The starting design is a 126-residue nanobody with no reliably predicted position on its target, a YlbF family regulator from Eubacterium. All structures and binding changes described here come from computation, and none is measured at the bench.

Target sequence: MSDTPMELARDIVNLIMESESYQRYKSALEQIISTPEQLEKLKEVISLQNEFGKKRLRGEDDFFLERHVSQNYYKLLLDEDMRDFFKYRKELADTFVSVYNTIADESFVKTLGITLS

Starting nanobody sequence: QVQLVESGGGLVQAGGSLRLSCAVSGRTFSLLVVGWFRQAPGKEREFVATITPGGSFTLYADSVKGRFTISRDTAKNMVFLQMNSLKIEDTALYYCAVGRFLFGGGQIPPDGVDYWGQGTQVTVSS

This is the structural model for those sequences.
């Protein structure tokens, strides 16, 4: 049995990966990967952001981690390549959010139509 | 969806003080990085200050460091900018701005603002 919604979701991912926003993100990442010192700093910040994000979603406070993540994040932004990377990462994330909102809005409209009619 | 309402602007003499407020709506306040920006006539919008969701980290533009203090009150969903020792060059339209503190998401300032307020005018006279 084929999962039609999941097949369509894969098609959406493939289209996003062909987009200009993904290509800019990929190119910015490749610039950082070519410099091992920058790559190591980036990995550390992303790991700390993930750890803190998981805690915030669980409703946990960790002000020590919050300060640490923020200090390291803003130190990275002194580098233009790092500013570009985070800029394009956000633009790509915004694309994903836009797709999700479109799906949700259309699903809600169809559900209301069926229920009300 | 996040809504921002600034208040507290006005006319003040040089050397005086003002306190700006930003009311942030929604359940996501605890996830938001909040910042203040300003724009003087004929100039680009510039960063003033930012504060993290938990309030444990703040960053200030060099031009305001030591004179301005950003703070937040989680119980009231409010962010404040206390402005002391005001100078004529601080005259500007002041904007509250937010970004989400998520995996690789918008962190402001200076990277990516998700939502802007409408602004509140601060005028410093001699």
């Amino acid at each position: 049995m084929s999962d039609t919604p999941m097949e369509l979701a894969r098609d959406i991912v493939n289209l996003i990966m062909e987009s200009e926003s993904y290509q800019r993100y990929k190119s910015a990442l490749e610039q950082i990967i070519s410099t091992p010192e920058q790559l190591e700093k980036l990995k550390e910040v992303i790991s700390l952001q993930n750890e803190f994000g998981k805690k915030r979603l669980r409703g946990e406070d960790d002000f020590f981690l919050e300060r640490h993540v923020s200090q390291n994040y803003y130190k990275l932004l002194l580098d233009e390549d790092m500013r570009d990377f985070f800029k394009y990462r956000k633009e790509l994330a915004d694309t994903f959010v836009s797709v999700y909102n479109t799906i949700a809005d259309e699903s809600f409209v169809k559900t209301l139509g069926i229920t009300l009619s | 969806q996040v809504q921002l309402v600034e208040s507290g602007g006005g006319l003040v003499q040089a050397g005086g003080s003002l306190r700006l407020s930003c009311a942030v709506s929604g359940r996501t306040f605890s996830l938001l990085v909040v910042g203040w920006f300003r724009q003087a006539p004929g100039k680009e919008r510039e960063f003033v200050a930012t504060i993290t969701p938990g309030g444990s980290f703040t960053l200030y533009a060099d031009s305001v460091k030591g004179r301005f203090t950003i703070s937040r009150d989680t119980a009231k969903n409010m962010v404040f900018l206390q402005m002391n020792s005001l100078k004529i060059e601080d005259t500007a339209l002041y904007y509250c701005a937010v970004g989400r503190f998520l995996f690789g998401g918008g962190q402001i300032p200076p990277d990516g603002v998700d939502y802007w307020g409408q602004g509140t005018q601060v005028t410093v006279s001699s």

Residues are numbered sequentially along each chain, not by an antibody convention. Each step makes one or more swaps in the parent sequence, meaning the best nanobody so far, and is judged against it.

## Step 1: Gly54 to Arg

Gly54, in CDR2, has no assignable contacts in the unplaced starting design. The predicted verdict on Gly54 to Arg is reduced binding, and the swap is dropped. The variant also lacks a dependable placement, so contacts cannot explain the loss.

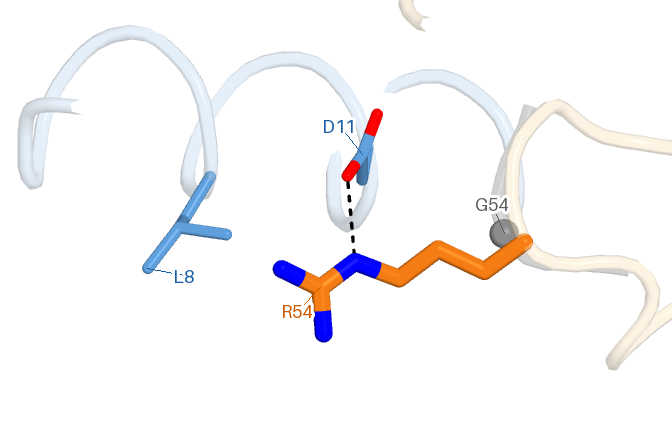
Gly54 to Arg near target Leu8 and Asp11, with the parent overlaid on the variant's pose (old side chain gray, new orange, target residues blue). Throughout, dashed lines are the polar contacts of just the one model drawn; the text counts only contacts that most of the models share.

## Step 2: Ser30 to Ile and Ser56 to Arg

Ser30 in CDR1 and Ser56 in CDR2, neither with defined partners, both receive larger side chains. The modelled affinity conferred by the pair trails that of the parent sequence, so both serines stay. The complex remains uncertain, and the two effects cannot be separated.

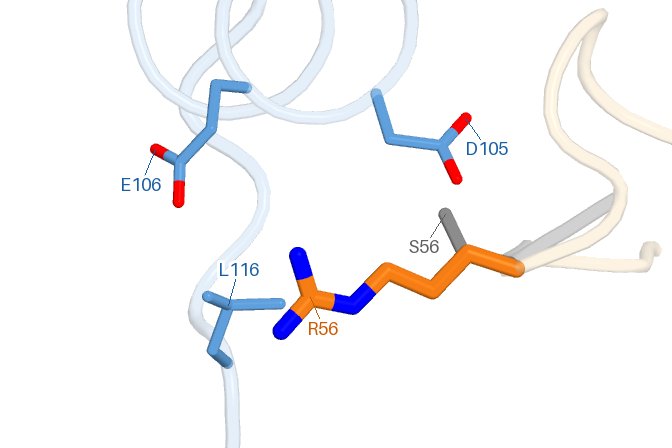
Ser56 to Arg near target Asp105, Glu106 and Leu116, with the parent overlaid on the variant's pose.

## Step 3: Gly55 to Ile

This swap puts a branched hydrophobic side chain at Gly55, another CDR2 residue whose contacts are unknown. The variant's predicted affinity sinks below that of the parent sequence, and glycine is retained. No trustworthy interface emerges to show why.

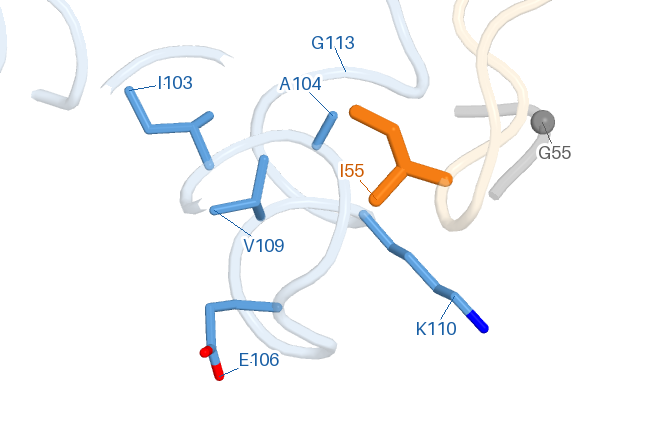
Gly55 to Ile near target Ile103, Glu106 and Val109, with the parent overlaid on the variant's pose.

## Step 4: Gly112 to Ile

Gly112 lies in CDR3 and likewise has no established partner. In the model, Gly112 to Ile appears to impair binding to the target, and it is discarded. The nanobody still finds no settled site, leaving the cause open.

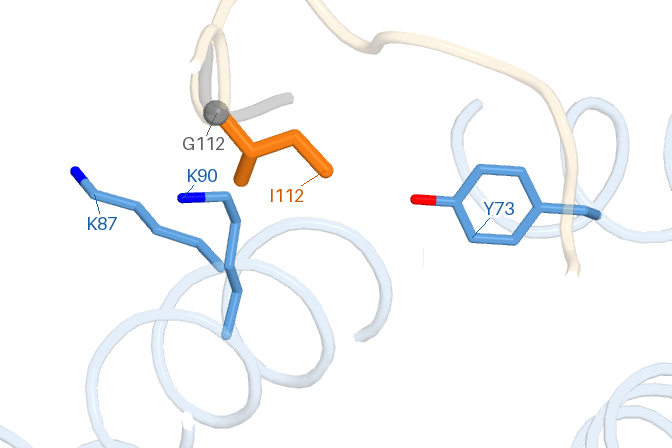
Gly112 to Ile with target Tyr73, Lys87 and Lys90.

## Step 5: Ser56 to His

Ser56 of CDR2, still without defined contacts, is now changed alone. The computed verdict on Ser56 to His is improved binding, and this variant becomes the parent sequence.

The nanobody now has a credible placement. Its His56 hydrogen-bonds to Asp61 in a target loop and rests against that residue and the helical Phe63 and Glu66. Imidazole probably suits this acidic and aromatic patch because it offers a hydrogen-bond donor and a flat packing face in one compact side chain.

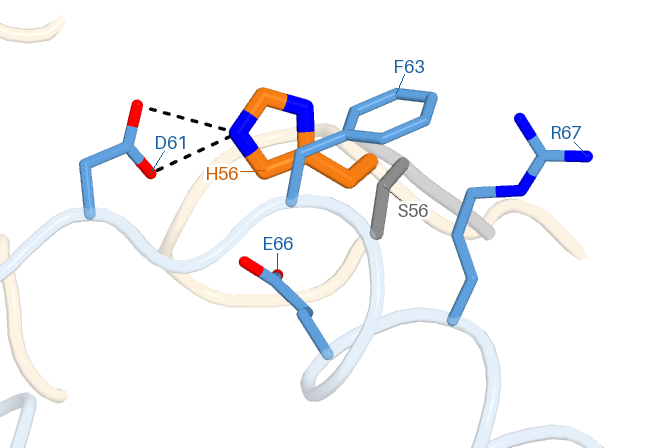
Ser56 to His with target Asp61, Phe63, Glu66 and Arg67.

## Step 6: Gly106 to Asn

Gly106, in CDR3, makes no consistent contact with the target. The predicted affinity conferred by Gly106 to Asn trails that of the parent sequence, and the swap is dropped.

Asn106 only grazes target Tyr73, while the nanobody's His56 gains a backbone hydrogen bond to target Glu66. These contacts do not account for the decline, though the loop may need glycine's backbone freedom.

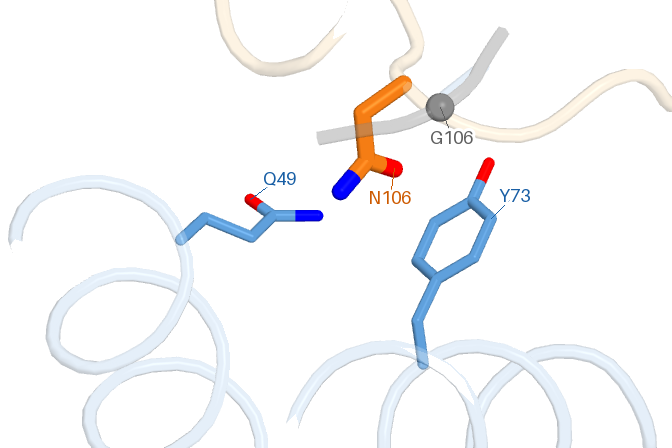
Gly106 to Asn with target Gln49 and Tyr73.

## Step 7: Gly104 to Arg

Gly104 of CDR3 forms a backbone hydrogen bond with target Gln49. The Arg variant's computed affinity sinks far below that of the parent sequence, so glycine stays.

The nanobody can no longer be placed reliably. A long, charged side chain plausibly cannot fit where the loop backbone approaches a target helix so closely.

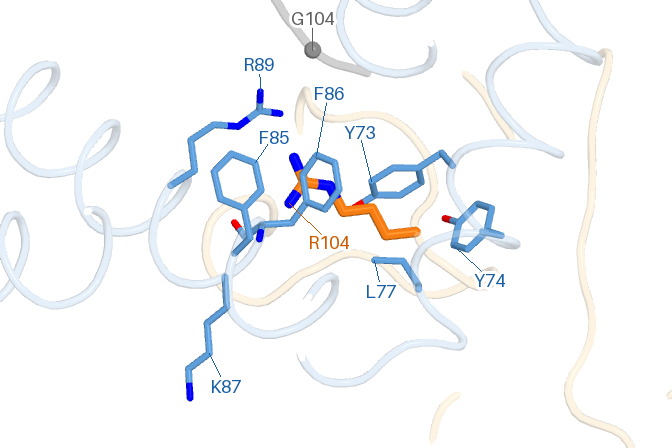
Gly104 to Arg overlaid on the parent's pose, near target Tyr73, Leu77, Phe86 and Arg89.

## Step 8: Ser30 to Gly and His56 to Phe

Ser30 makes a backbone hydrogen bond to target Arg56, while the nanobody's His56 bonds to target Asp61 and lies against Phe63 and Glu66. Together the swaps appear to impair predicted binding severely, and neither is kept.

The defined binding mode disappears. Phenylalanine preserves a ring but cannot donate the bond to Asp61, a likely cause, although glycine may also loosen CDR1.

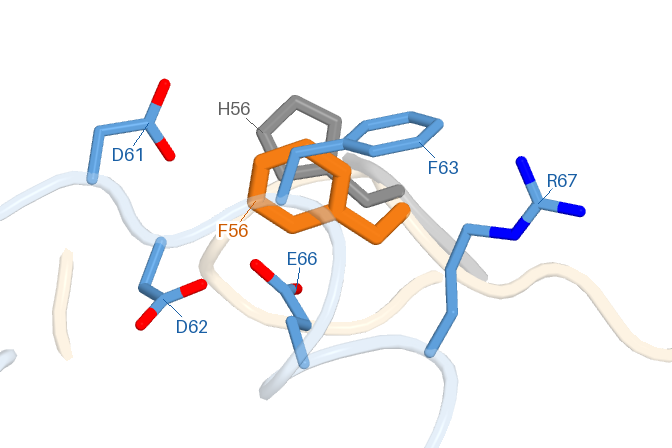
His56 to Phe overlaid on the parent's pose, near target Asp61, Phe63 and Glu66.

## Step 9: Ser30 to Arg and Phe101 to Ser

Ser30, with its backbone bond to target Arg56, changes alongside CDR3's Phe101, which leans on target Phe52. The predicted verdict is sharply reduced binding, and the parent sequence stands.

No dependable arrangement remains. Losing the aromatic contact could be responsible, as could bringing a positive charge near target Arg56, and this step cannot distinguish them.

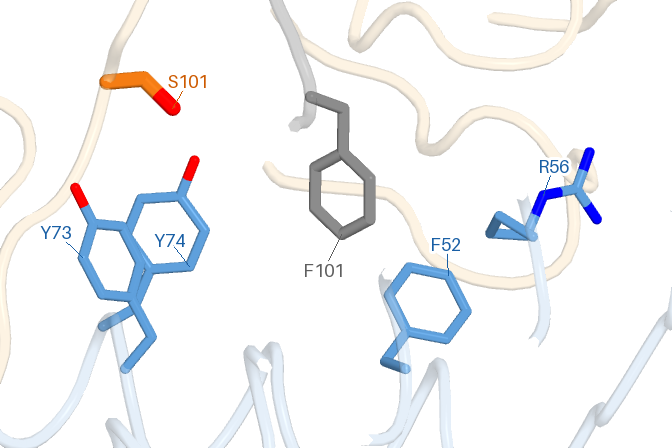
Phe101 to Ser overlaid on the parent's pose, near target Phe52, Arg56 and Tyr73.

## Step 10: Leu59 to Thr

Leu59, in CDR2, sits against target Tyr74. The modelled affinity conferred by Leu59 to Thr trails that of the parent sequence by a wide margin, so leucine is retained.

The variant's placement is uncertain. Threonine is shorter and more polar, and probably covers the tyrosine ring less well.

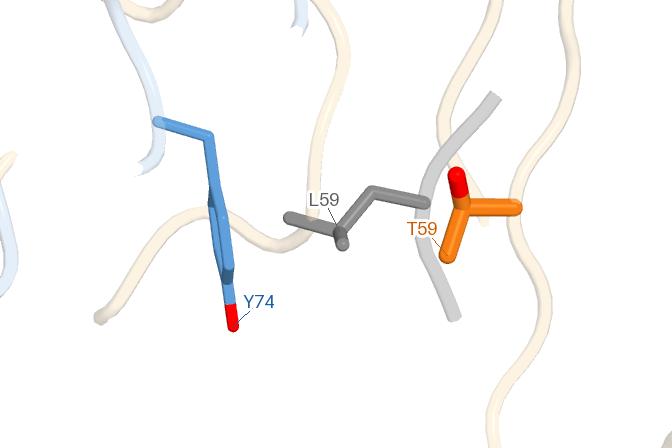
Leu59 to Thr with target Tyr74.

## Step 11: Pro53 to Val and Asp111 to Gly

Pro53 in CDR2 brushes target Arg56 and Glu66, and Asp111 in CDR3 just reaches target Lys87 and Lys90. The double variant's expected affinity falls far below that of the parent sequence, and both swaps are dropped.

The interface becomes undefined. Such light contacts hardly explain this, but proline may shape its loop and aspartate may attract the lysines from a distance.

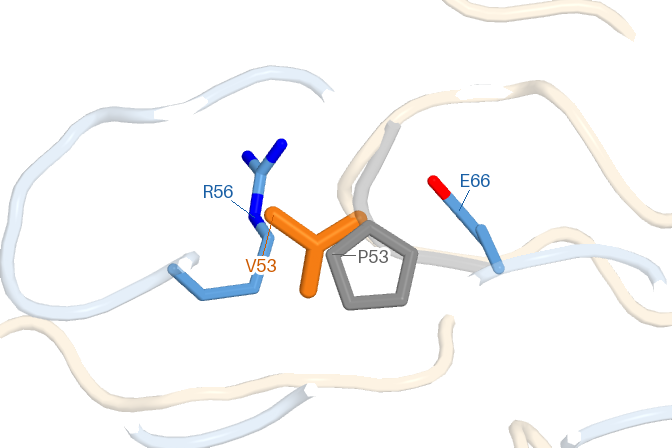
Pro53 to Val overlaid on the parent's pose, near target Arg56 and Glu66.

## Step 12: Val113 to Asp

Val113 of CDR3 has only glancing contact with target Lys90. Val113 to Asp appears to impair modelled binding greatly and is discarded.

Despite the prospect of a charge pair, the nanobody loses its clear placement. Valine may support the loop's fold, or the new carboxylate may be repelled by nearby target Asp94.

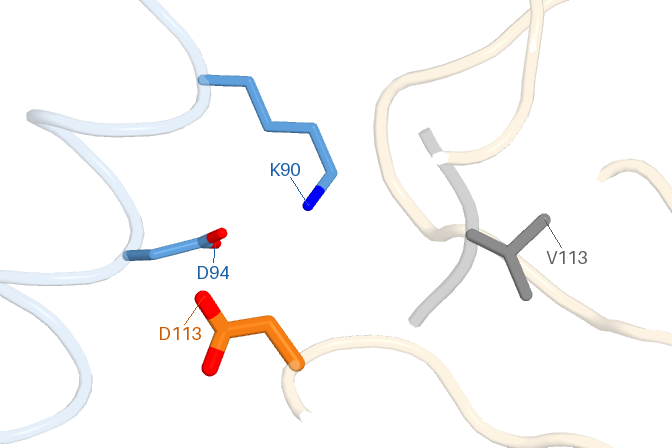
Val113 to Asp overlaid on the parent's pose, near target Lys90 and Asp94.

## Step 13: Gly99 to Asp

Gly99, near the start of CDR3, has no persistent target partner. The predicted verdict on Gly99 to Asp is improved binding, and the swap joins His56 in the parent sequence.

Asp99 forms a salt bridge with target Lys90, and the nanobody shifts. Its Asp111 now pairs with target Lys87, its His56 adds a backbone hydrogen bond to target Glu66, and its Phe101 moves from target Phe52 to Lys90. Complementing the two lysines likely drives the gain. Comparison with step 12 suggests that the acid's exact position matters.

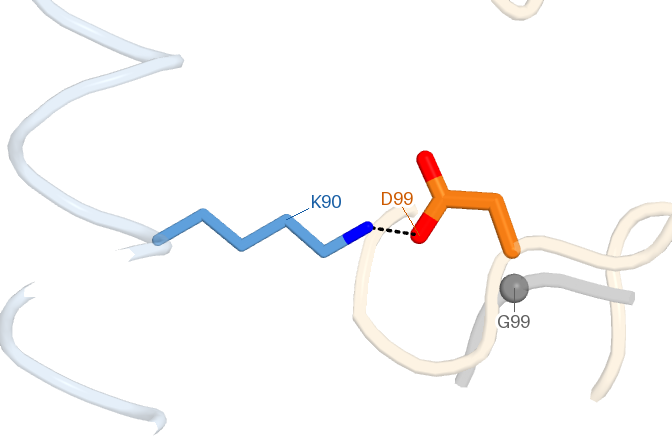
Gly99 to Asp with target Lys90.

## Step 14: Gln107 to Leu

Gln107, in CDR3, does not engage the target consistently. The computed affinity conferred by Gln107 to Leu exceeds that of the parent sequence, and the swap is carried forward.

Leu107 makes no lasting contact either, so the benefit is presumably indirect, perhaps through loop conformation. The nanobody's Phe101 leaves target Lys90 for the more hydrophobic Phe52 and Val69. Its Arg100 comes close to target Lys90, a like-charge approach that seems tolerated.

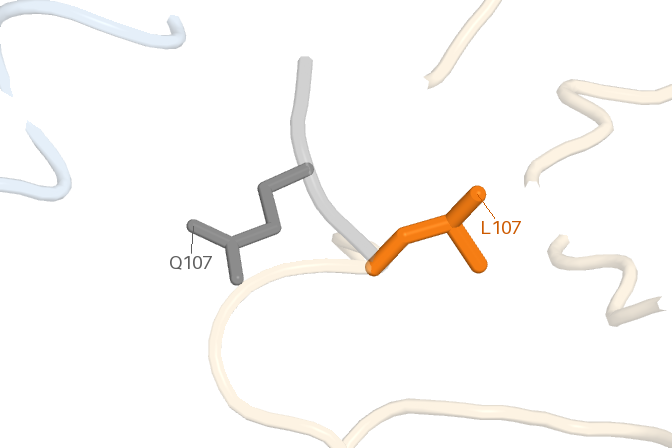
Gln107 to Leu, with no target residue near enough to be drawn.

## Step 15: Val34 to Met and Asp114 to Asn

Val34 in CDR1 has no regular target contact, while Asp114 in CDR3 forms a salt bridge with target Lys90 but lies near the like-charged target Asp94. This variant's predicted affinity sinks far below that of the parent sequence, and the pair is dropped.

Met34 finds no steady partner, and Asn114 only skims Lys90 and Asp94. The nanobody shifts, losing the packing of Phe101 on target Tyr73 and Leu102 on target Phe52, along with Gly112's backbone bond to Lys90. The larger methionine might displace the loops from within, or the lost salt bridge might matter.

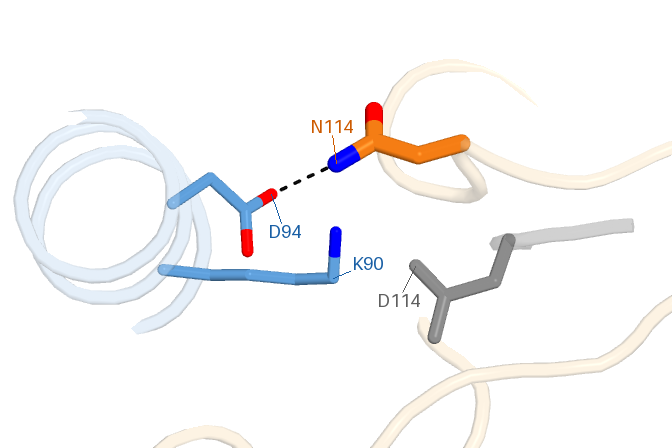
Asp114 to Asn with target Lys90 and Asp94.

## Step 16: Pro109 to Ser and Asp114 to Asn

Pro109 of CDR3 lightly contacts target Arg83, and Asp114 again starts out paired with target Lys90 and close to Asp94. In the model, the two swaps appear to improve binding to the target, and both are kept.

Ser109 has no stable contact, whereas Asn114 hydrogen-bonds to Asp94. New packing joins the nanobody's Thr50, Asp99 and Phe103 to target Tyr74, Lys90 and Arg89, respectively. Its Leu102, Asp111 and Gly112 lose their respective interactions with target Phe52, Lys87 and Lys90.

Replacing a repulsion with a hydrogen bond plausibly helps, and serine may let the loop adjust, but neither swap is tested alone. Because step 15 shares Asn114, the contrast suggests that Met34 harms, Ser109 helps, or both.

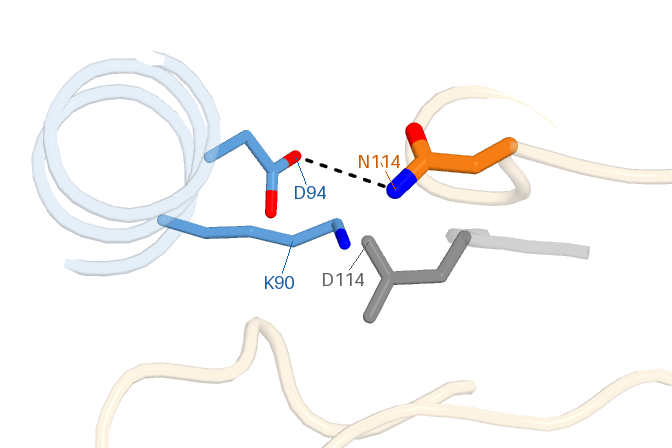
Asp114 to Asn near target Lys90 and Asp94, with the parent overlaid on the variant's pose.

## The resulting design and the target's preferences

The best design is that of step 16, carrying Ser56 to His, Gly99 to Asp, Gln107 to Leu, Pro109 to Ser and Asp114 to Asn. It is predicted to bind far better than the starting nanobody, through a confidently modelled interface.

Final sequence: QVQLVESGGGLVQAGGSLRLSCAVSGRTFSLLVVGWFRQAPGKEREFVATITPGGHFTLYADSVKGRFTISRDTAKNMVFLQMNSLKIEDTALYYCAVDRFLFGGGLISPDGVNYWGQGTQVTVSS

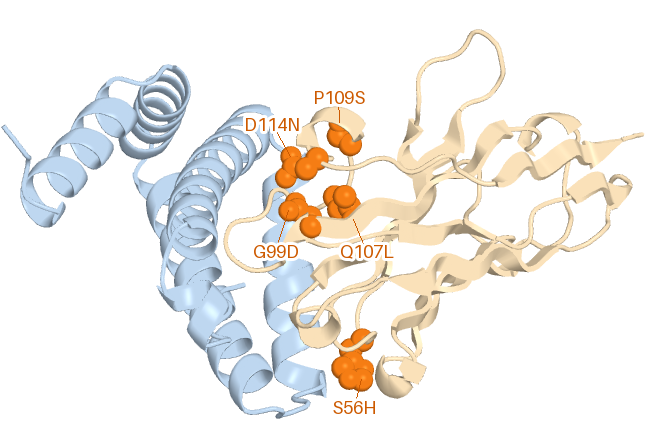
The final complex, with the target pale blue, the nanobody pale orange and side chains that differ from the start as orange spheres.

On this largely helical site, the predictions favor a ring that can hydrogen-bond at nanobody position 56, facing target Asp61, Phe63 and Glu66. Beside it, the nanobody's Thr52, Gly54 and Gly55 hydrogen-bond to Glu66, while its Ser30 and Leu31 engage target Arg56.

They also favor substantial hydrophobic side chains over the target's aromatic residues. The nanobody's Phe57, Leu59 and Ile108 gather around target Tyr74, and its Phe101 meets target Gln49, Phe52, Val69 and Tyr73. Glycine suits nanobody positions 104 and 106, which form backbone hydrogen bonds with the target's tyrosines, and leucine at 107 seems to help indirectly.

Charges appear to need precise placement, with an acid at nanobody position 99 for target Lys90, and Arg100 plus a neutral amide at 114 for target Asp94. The predictions disfavor the larger side chains tried at nanobody glycines 54, 55, 104, 106 and 112, a short polar residue at 59 and an acid at 113. Less certainly, since the evidence comes from paired swaps, they argue against removing the hydrogen-bond donor at 56, losing the ring at 101 or enlarging Val34.